Changes to a nanobody designed against a hotdog fold thioesterase

Target, a hotdog fold thioesterase from Erythrobacteraceae: MGAEFVSFDKDTNTVTINFTAPEVFITPRGSVQGGLVAGFLDETMGWAHTYSTNGEYSPLMLDVNFSLLRPVRQGPLVAKGTVIKAGKRIVFLSAELMEPDGTILARGTSTCIPTPNPGIDLSVPR

Starting nanobody, numbered sequentially along its chain: DVQLVESGGGLVQPGGSLRLSCAASGRTFSRQIMGWFRQAPGKAREFVVAIEGDGSTHDAVSLEGRFTISRDNAKNTVYLQINSLRPEDTAVYYCASRLPFPSKDYSGEKGWLYWGQGTLVTVSS

In silico complex, binder last:
């Protein structure tokens, strides 16, 4: 996905990630296929949750809802993911995908279950 | 939240060696990428070296391998061994941490989430 971590704001629980939409993602109509746009949003929301827990948890996504507002073109993209509400059992997430100038291209929301991060905790048998 | 506390700075002579320590708090130390930055007077803070949870290291090319990072996950501590000290190594040295991410560009400050307050190293005759 060409993802590059930019920052995480601890006060707002918001992650910023740069993506580059490669030519291979582009349909004949000149835009990124909608399912791949949802992938940018989903990945961003997952990192927002992971960073908000300092890597102790990763999300098990229960749903992903998204709206495509404008065509997504090849090239640089900016995504912002936010933890909207972090309950003990259910966490609510949102994300926006933008051009570098801030023009919003797509939005998404998700609910998830916080799950202990097994990839970081490799020394623990289970 | 992670709290980082550096120690071991001080006045040393050129050609000497120094070991800096960084004590980290939190349950996630073994998952963190740890690193050292430094800021010389009047200059931007620059990347020195990083170490991943598995012990893999990444050095700034310009520092000629004089800086060696290590970590002790049992003690939640990261070390920076500085050898063959030169006057231009005079700087405040900062310990920092970040979470793993697929891209491994460690040189930018924005990717590092937690910072210590720094420890001063002065190299002077």

All structures were predicted, and the binding outcomes were computed from their interfaces rather than measured.

1. S103G was predicted to improve binding and became the running best. In the binder's CDR3, serine had rested against target E4, whereas glycine made no lasting contact. Binder R27 gained hydrogen bonds to the backbone of target L122 and V124, while binder Y114 left target N54. Glycine's flexibility may have let the binder settle differently.

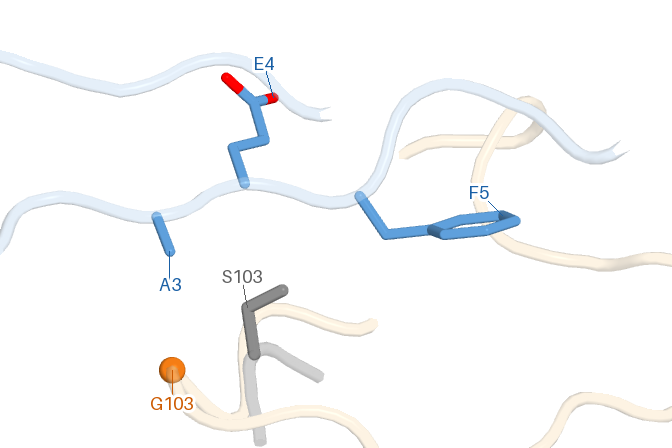
S103G beside target A3, E4 and F5, with the old side chain gray, the new one orange and target residues blue. Each close-up shows one of several predicted models, with close polar atoms joined by dashes; the text goes by what most predictions agree on, which may be fewer bonds.

2. With T28M, predicted affinity was lower. This CDR1 threonine had hydrogen-bonded to target N54 and touched E56 and I120. Methionine, longer and lacking a hydroxyl, lay against target G55 and E56. Binder R27 also lost its backbone hydrogen bonds to the target, and new contacts elsewhere apparently did not compensate.

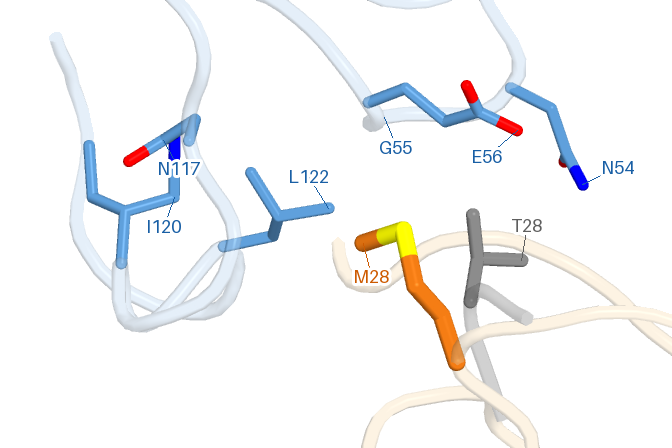
T28M with target N54, G55, E56 and I120.

3. T28N+F101N+L113I was expected to reduce affinity sharply. The binder could not be placed reliably. In CDR3, F101 had nestled among target A3, E4, F5, I17 and W47, and L113 against target F5 and Y51. A small, polar asparagine seems ill suited to replace F101 on that largely hydrophobic surface, though no change was isolated.

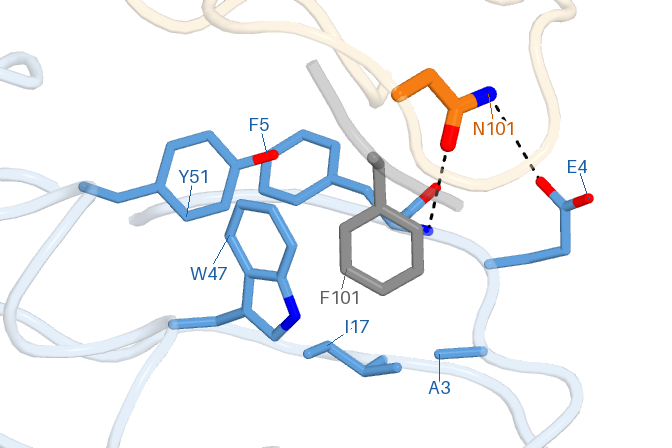
F101N among target A3, E4, F5, I17 and W47.

4. Q32R left predicted affinity about the same and was not kept. The CDR1 glutamine had hydrogen-bonded to target N54, which arginine only grazed. Binder R27 and T28 also lost hydrogen bonds, to target L122 and N54 respectively, so the contacts do not explain the even result.

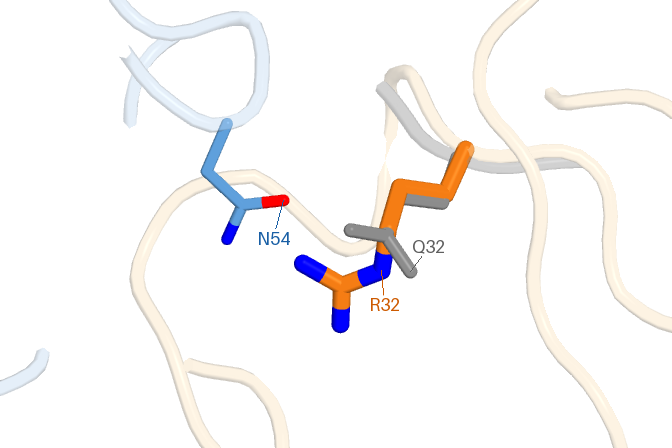
Q32R beside target N54.

5. The R27H design was predicted to bind worse. In CDR1, arginine had formed a salt bridge with target E56 and hydrogen bonds to the backbone of L122 and V124, despite the nearby positive charge of target R126. Histidine, shorter and mostly neutral, probably could not replace those interactions, although this design's placement was uncertain.

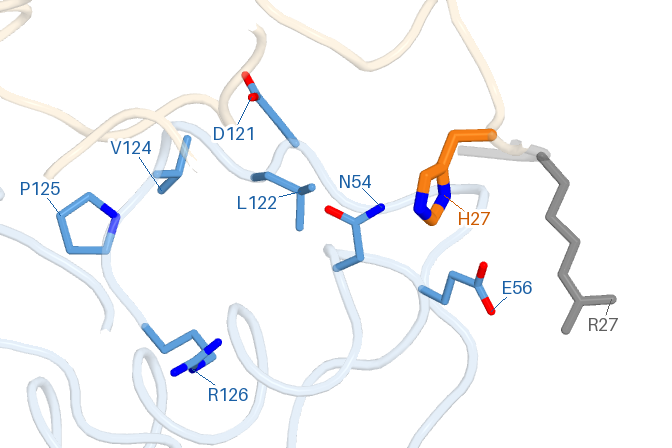
R27H with target E56, L122, V124 and R126.

6. For R27A+F101L+L113D, predicted affinity was much lower. No dependable binding arrangement emerged. Alanine could not keep the salt bridge to target E56, leucine removed the ring beside target W47, and aspartate put a charge where the binder had met target F5 and Y51. Any of these could have contributed.

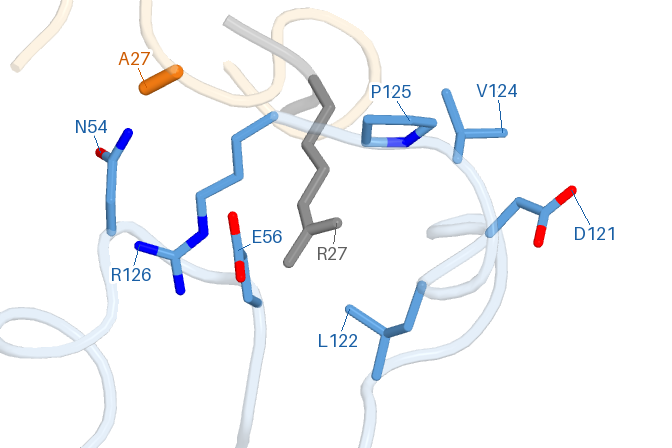
R27A, overlaid on the earlier design's pose, with target E56, L122 and V124.

7. T28H+R31V+P102Y was predicted to impair binding severely. Binder R31 had hydrogen-bonded to the backbone of target G55 and P118, and binder P102 had leaned on target W47. The new contacts could not be established. Losing threonine's hydrogen bond to target N54 or proline's restraint on CDR3 may have mattered, but the effects were inseparable.

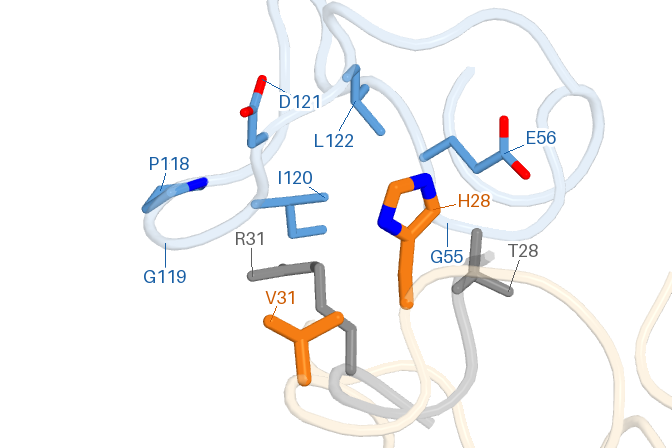
R31V and T28H near target G55, E56, P118 and I120.

8. R31I was expected to enhance affinity and joined S103G in the running best. This CDR1 position gave up its hydrogen bonds to the backbone of target G55 and P118, and isoleucine settled against target G55 and I120. A compact hydrophobic group may suit this spot better than a flexible, charged one that is costly to remove from water.

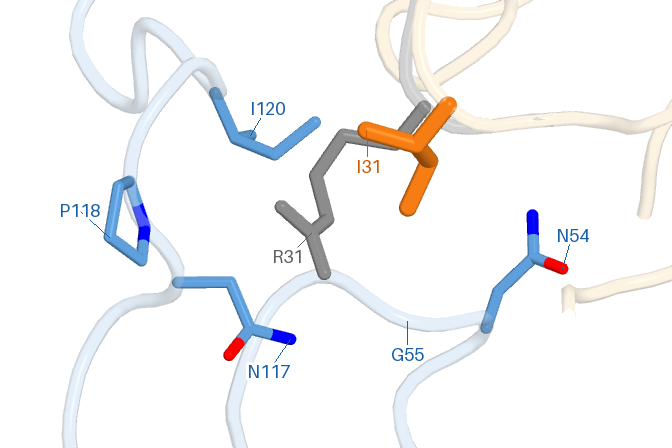
R31I with target G55, P118 and I120.

9. K110R made little difference to predicted affinity, and the running best stood. Lysine and arginine at this CDR3 position both lay against target V6, consistent with an exchange of similarly long, positive side chains.

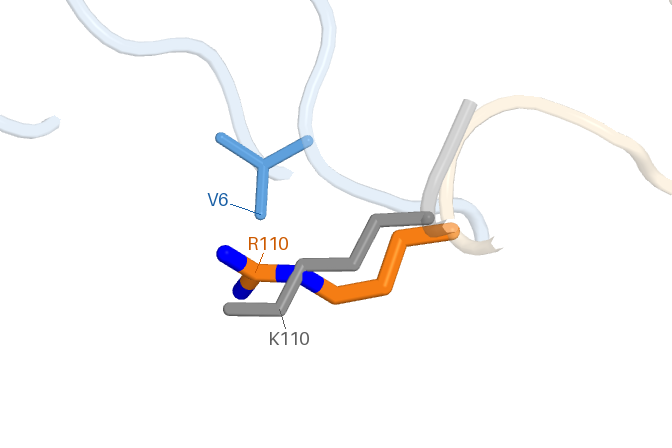
K110R beside target V6.

10. Q32R+K110R+W112Y gave much higher predicted affinity, and all three changes were carried forward. Binder R32 kept glutamine's hydrogen bond to target N54 and also engaged its backbone. Binder R110 stayed on target V6 and added a salt bridge to E4. Neither residue at binder position 112 made steady contact. Elsewhere, binder F101 reached target Y51, and binder Y114 gained a hydrogen bond to target N54 as binder T28 lost its own. Each arginine change had been neutral alone, so the gain may reflect their combination or an indirect effect of W112Y.

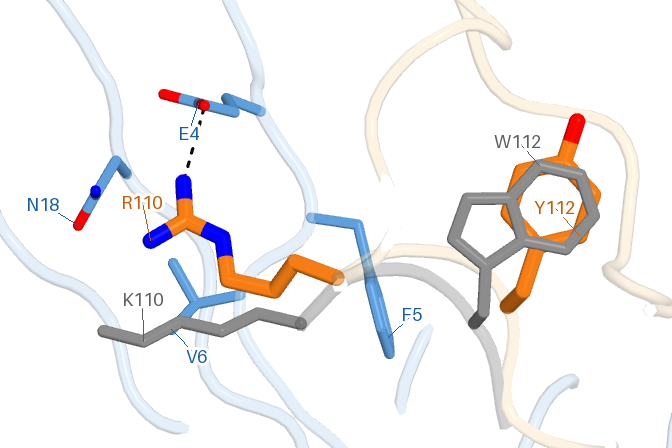
K110R and W112Y with target E4, F5, V6 and N18.

11. The L99Y+P100Y+G111D design was predicted to bind far worse. Its position on the target was unresolved. In CDR3, L99 had sat against target Y51, N54 and G55, while binder P100 and G111 only brushed target W47 and F5, respectively. Adding bulky rings while replacing a proline and a glycine may have distorted the loop.

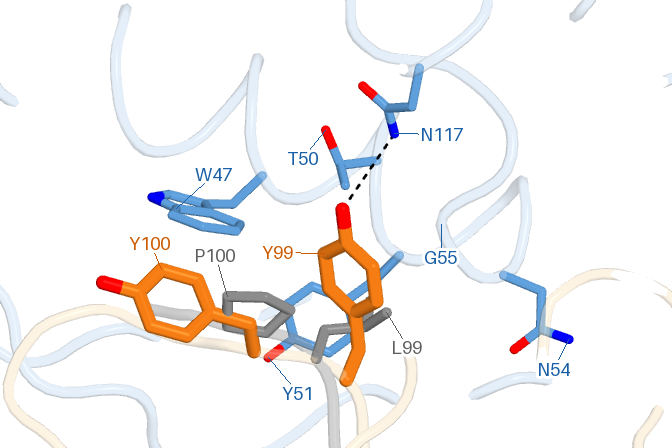
L99Y and P100Y near target W47, Y51, N54 and G55.

12. R32K+R98W+Y114D was expected to reduce affinity greatly. Binder K32 still hydrogen-bonded to target N54, but no longer to its backbone, and binder position 98 remained peripheral. Binder D114 traded tyrosine's contacts with target N54 for a salt bridge to K10. A weaker hold on N54 is one possible cause, although binder T28 gained hydrogen bonds there.

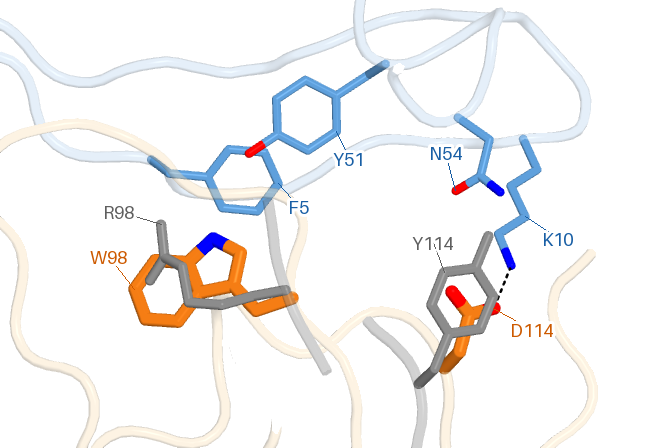
Y114D and R98W with target F5, K10, Y51 and N54.

13. With I31L+L99K+F101L, predicted affinity was far lower. There was no trustworthy arrangement to inspect. Lysine brought charge to a position that had met target Y51, and F101L removed the ring among target F5, W47 and Y51. Both are plausible causes, though I31L could also have contributed.

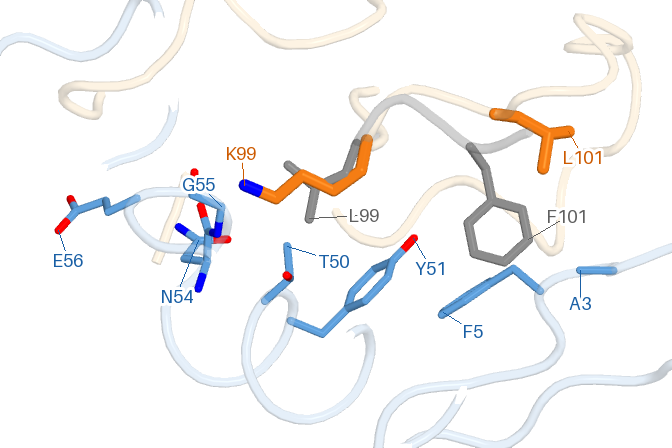
F101L and L99K, overlaid on the earlier design's pose, with target F5, Y51 and N54.

14. I31H was predicted to impair binding. Histidine kept the contact with target I120 but lost G55, and neighbouring binder S30 lost its hydrogen bond to the backbone of target G119. Like arginine before it, the more polar residue seemed to fit less well than isoleucine.

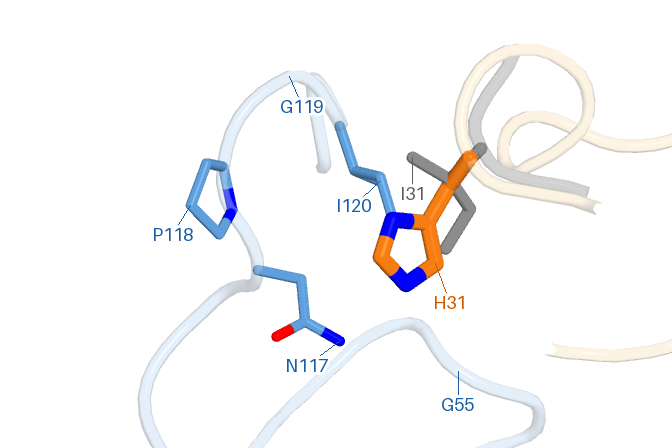
I31H near target G55, G119 and I120.

15. R27Q lowered predicted affinity substantially. Glutamine made no persistent contact, giving up the salt bridge to target E56 and the hydrogen bonds to the backbone of L122 and V124. Binder S30 also let go of target G119, and binder F101 of target Y51. Together with R27H, this suggested a need for arginine's reach and charge.

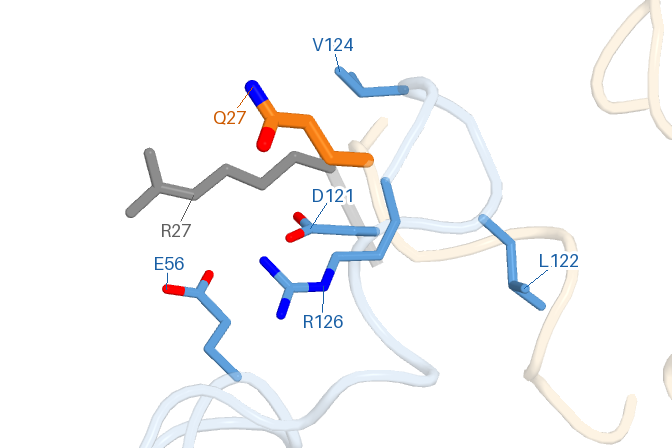
R27Q with target E56, L122, V124 and R126.

16. The P100L design was predicted to bind much worse. Proline had only skimmed target W47, and leucine did little more at target W47 and Y51. Yet the binder shifted, and its T28, F101 and R110 lost interactions with target E56, Y51 and E4, respectively. Proline's rigid ring probably served to hold CDR3 in shape.

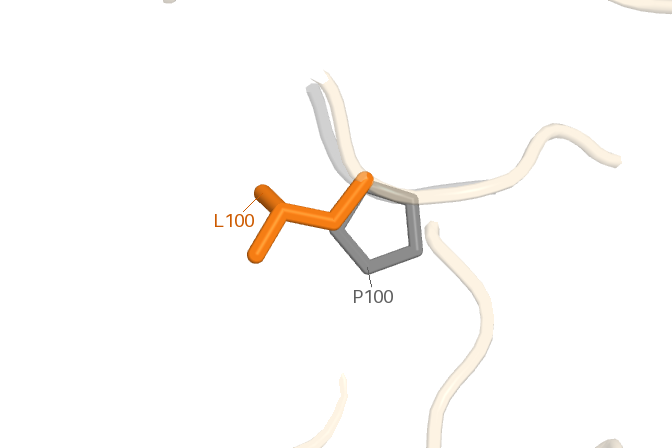
P100L, with no target residue near enough to be drawn.

17. I31W+L99Y+R110W was expected to reduce affinity markedly. Binder W31 left target I120 and spread over T50, Y51, N54 and G55, while binder Y99 reached target F8 and hydrogen-bonded to N54. However, binder W110 lacked the salt bridge to target E4, and binder R32 lost its hydrogen bonds to target N54. The rings' new contacts apparently did not repay those losses.

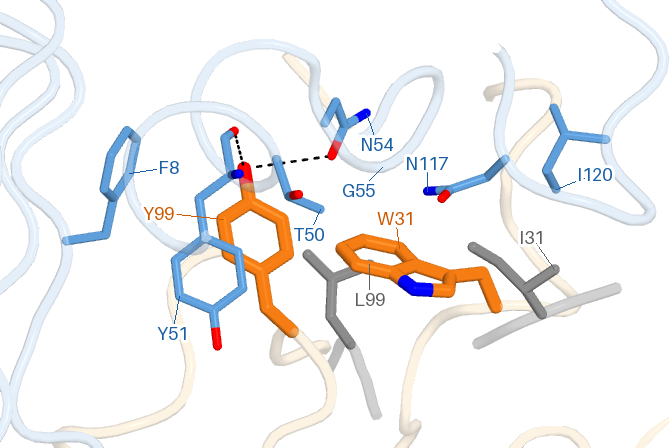
I31W and L99Y with target F8, T50, Y51, N54 and I120.

18. For T28V, predicted affinity was much lower. Valine touched target E56 and I120 just as threonine had, but binder R27 lost its hydrogen bond to target L122, and binder I31 parted from target I120. Threonine's hydroxyl may help organize CDR1, though the contacts hardly explain so large a drop.

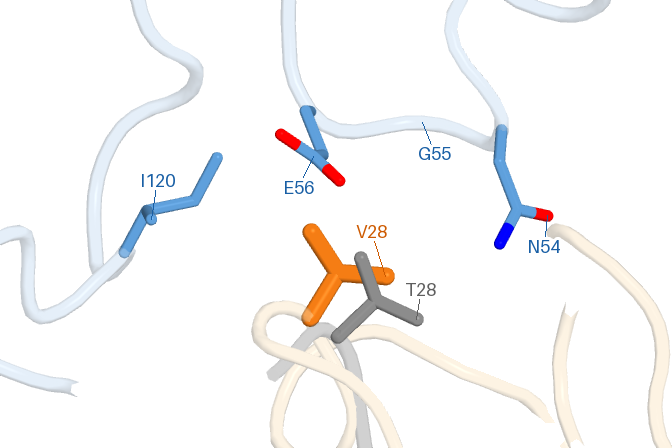
T28V near target N54, E56 and I120.

The best overall was design 10, which carried R31I+Q32R+S103G+K110R+W112Y and was predicted to bind far better than the starting nanobody, with a confidently modelled interface.

Its sequence: DVQLVESGGGLVQPGGSLRLSCAASGRTFSIRIMGWFRQAPGKAREFVVAIEGDGSTHDAVSLEGRFTISRDNAKNTVYLQINSLRPEDTAVYYCASRLPFPGKDYSGERGYLYWGQGTLVTVSS

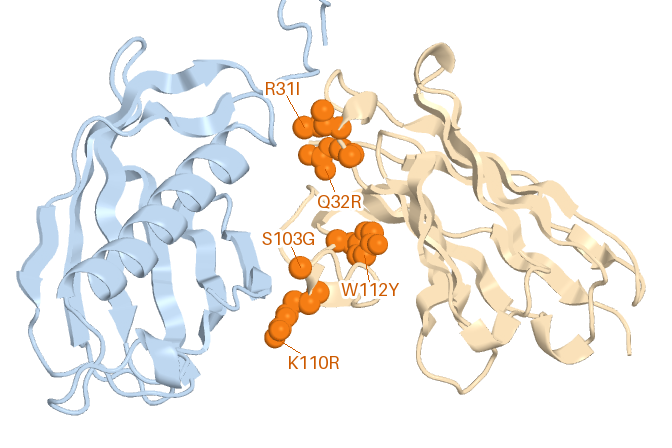
The whole final complex, with the target pale blue, the binder pale orange and side chains that differ from the start as orange spheres.

In the binder's CDR1, the predictions favored a long, positive arginine at 27 for target E56 and the backbone of L122 and V124. They preferred small, hydroxyl-bearing threonine at 28 and hydrophobic isoleucine at 31, both beside target I120. In CDR3, they favored keeping hydrophobic L99, F101, P102 and L113 over the target surface around F5, W47 and Y51, although these binder positions were only changed in groups. Proline at 100 and glycine at 103 were preferred, probably for loop shape.

The favored polar contacts also included binder R32 and Y114 with target N54, and binder R110 with target E4, though the predicted benefit of those arginines appeared only together and alongside W112Y. The predictions argued against shortening or neutralizing binder R27, replacing T28 or P100, putting polar groups on the hydrophobic surface, and adding several bulky rings at once.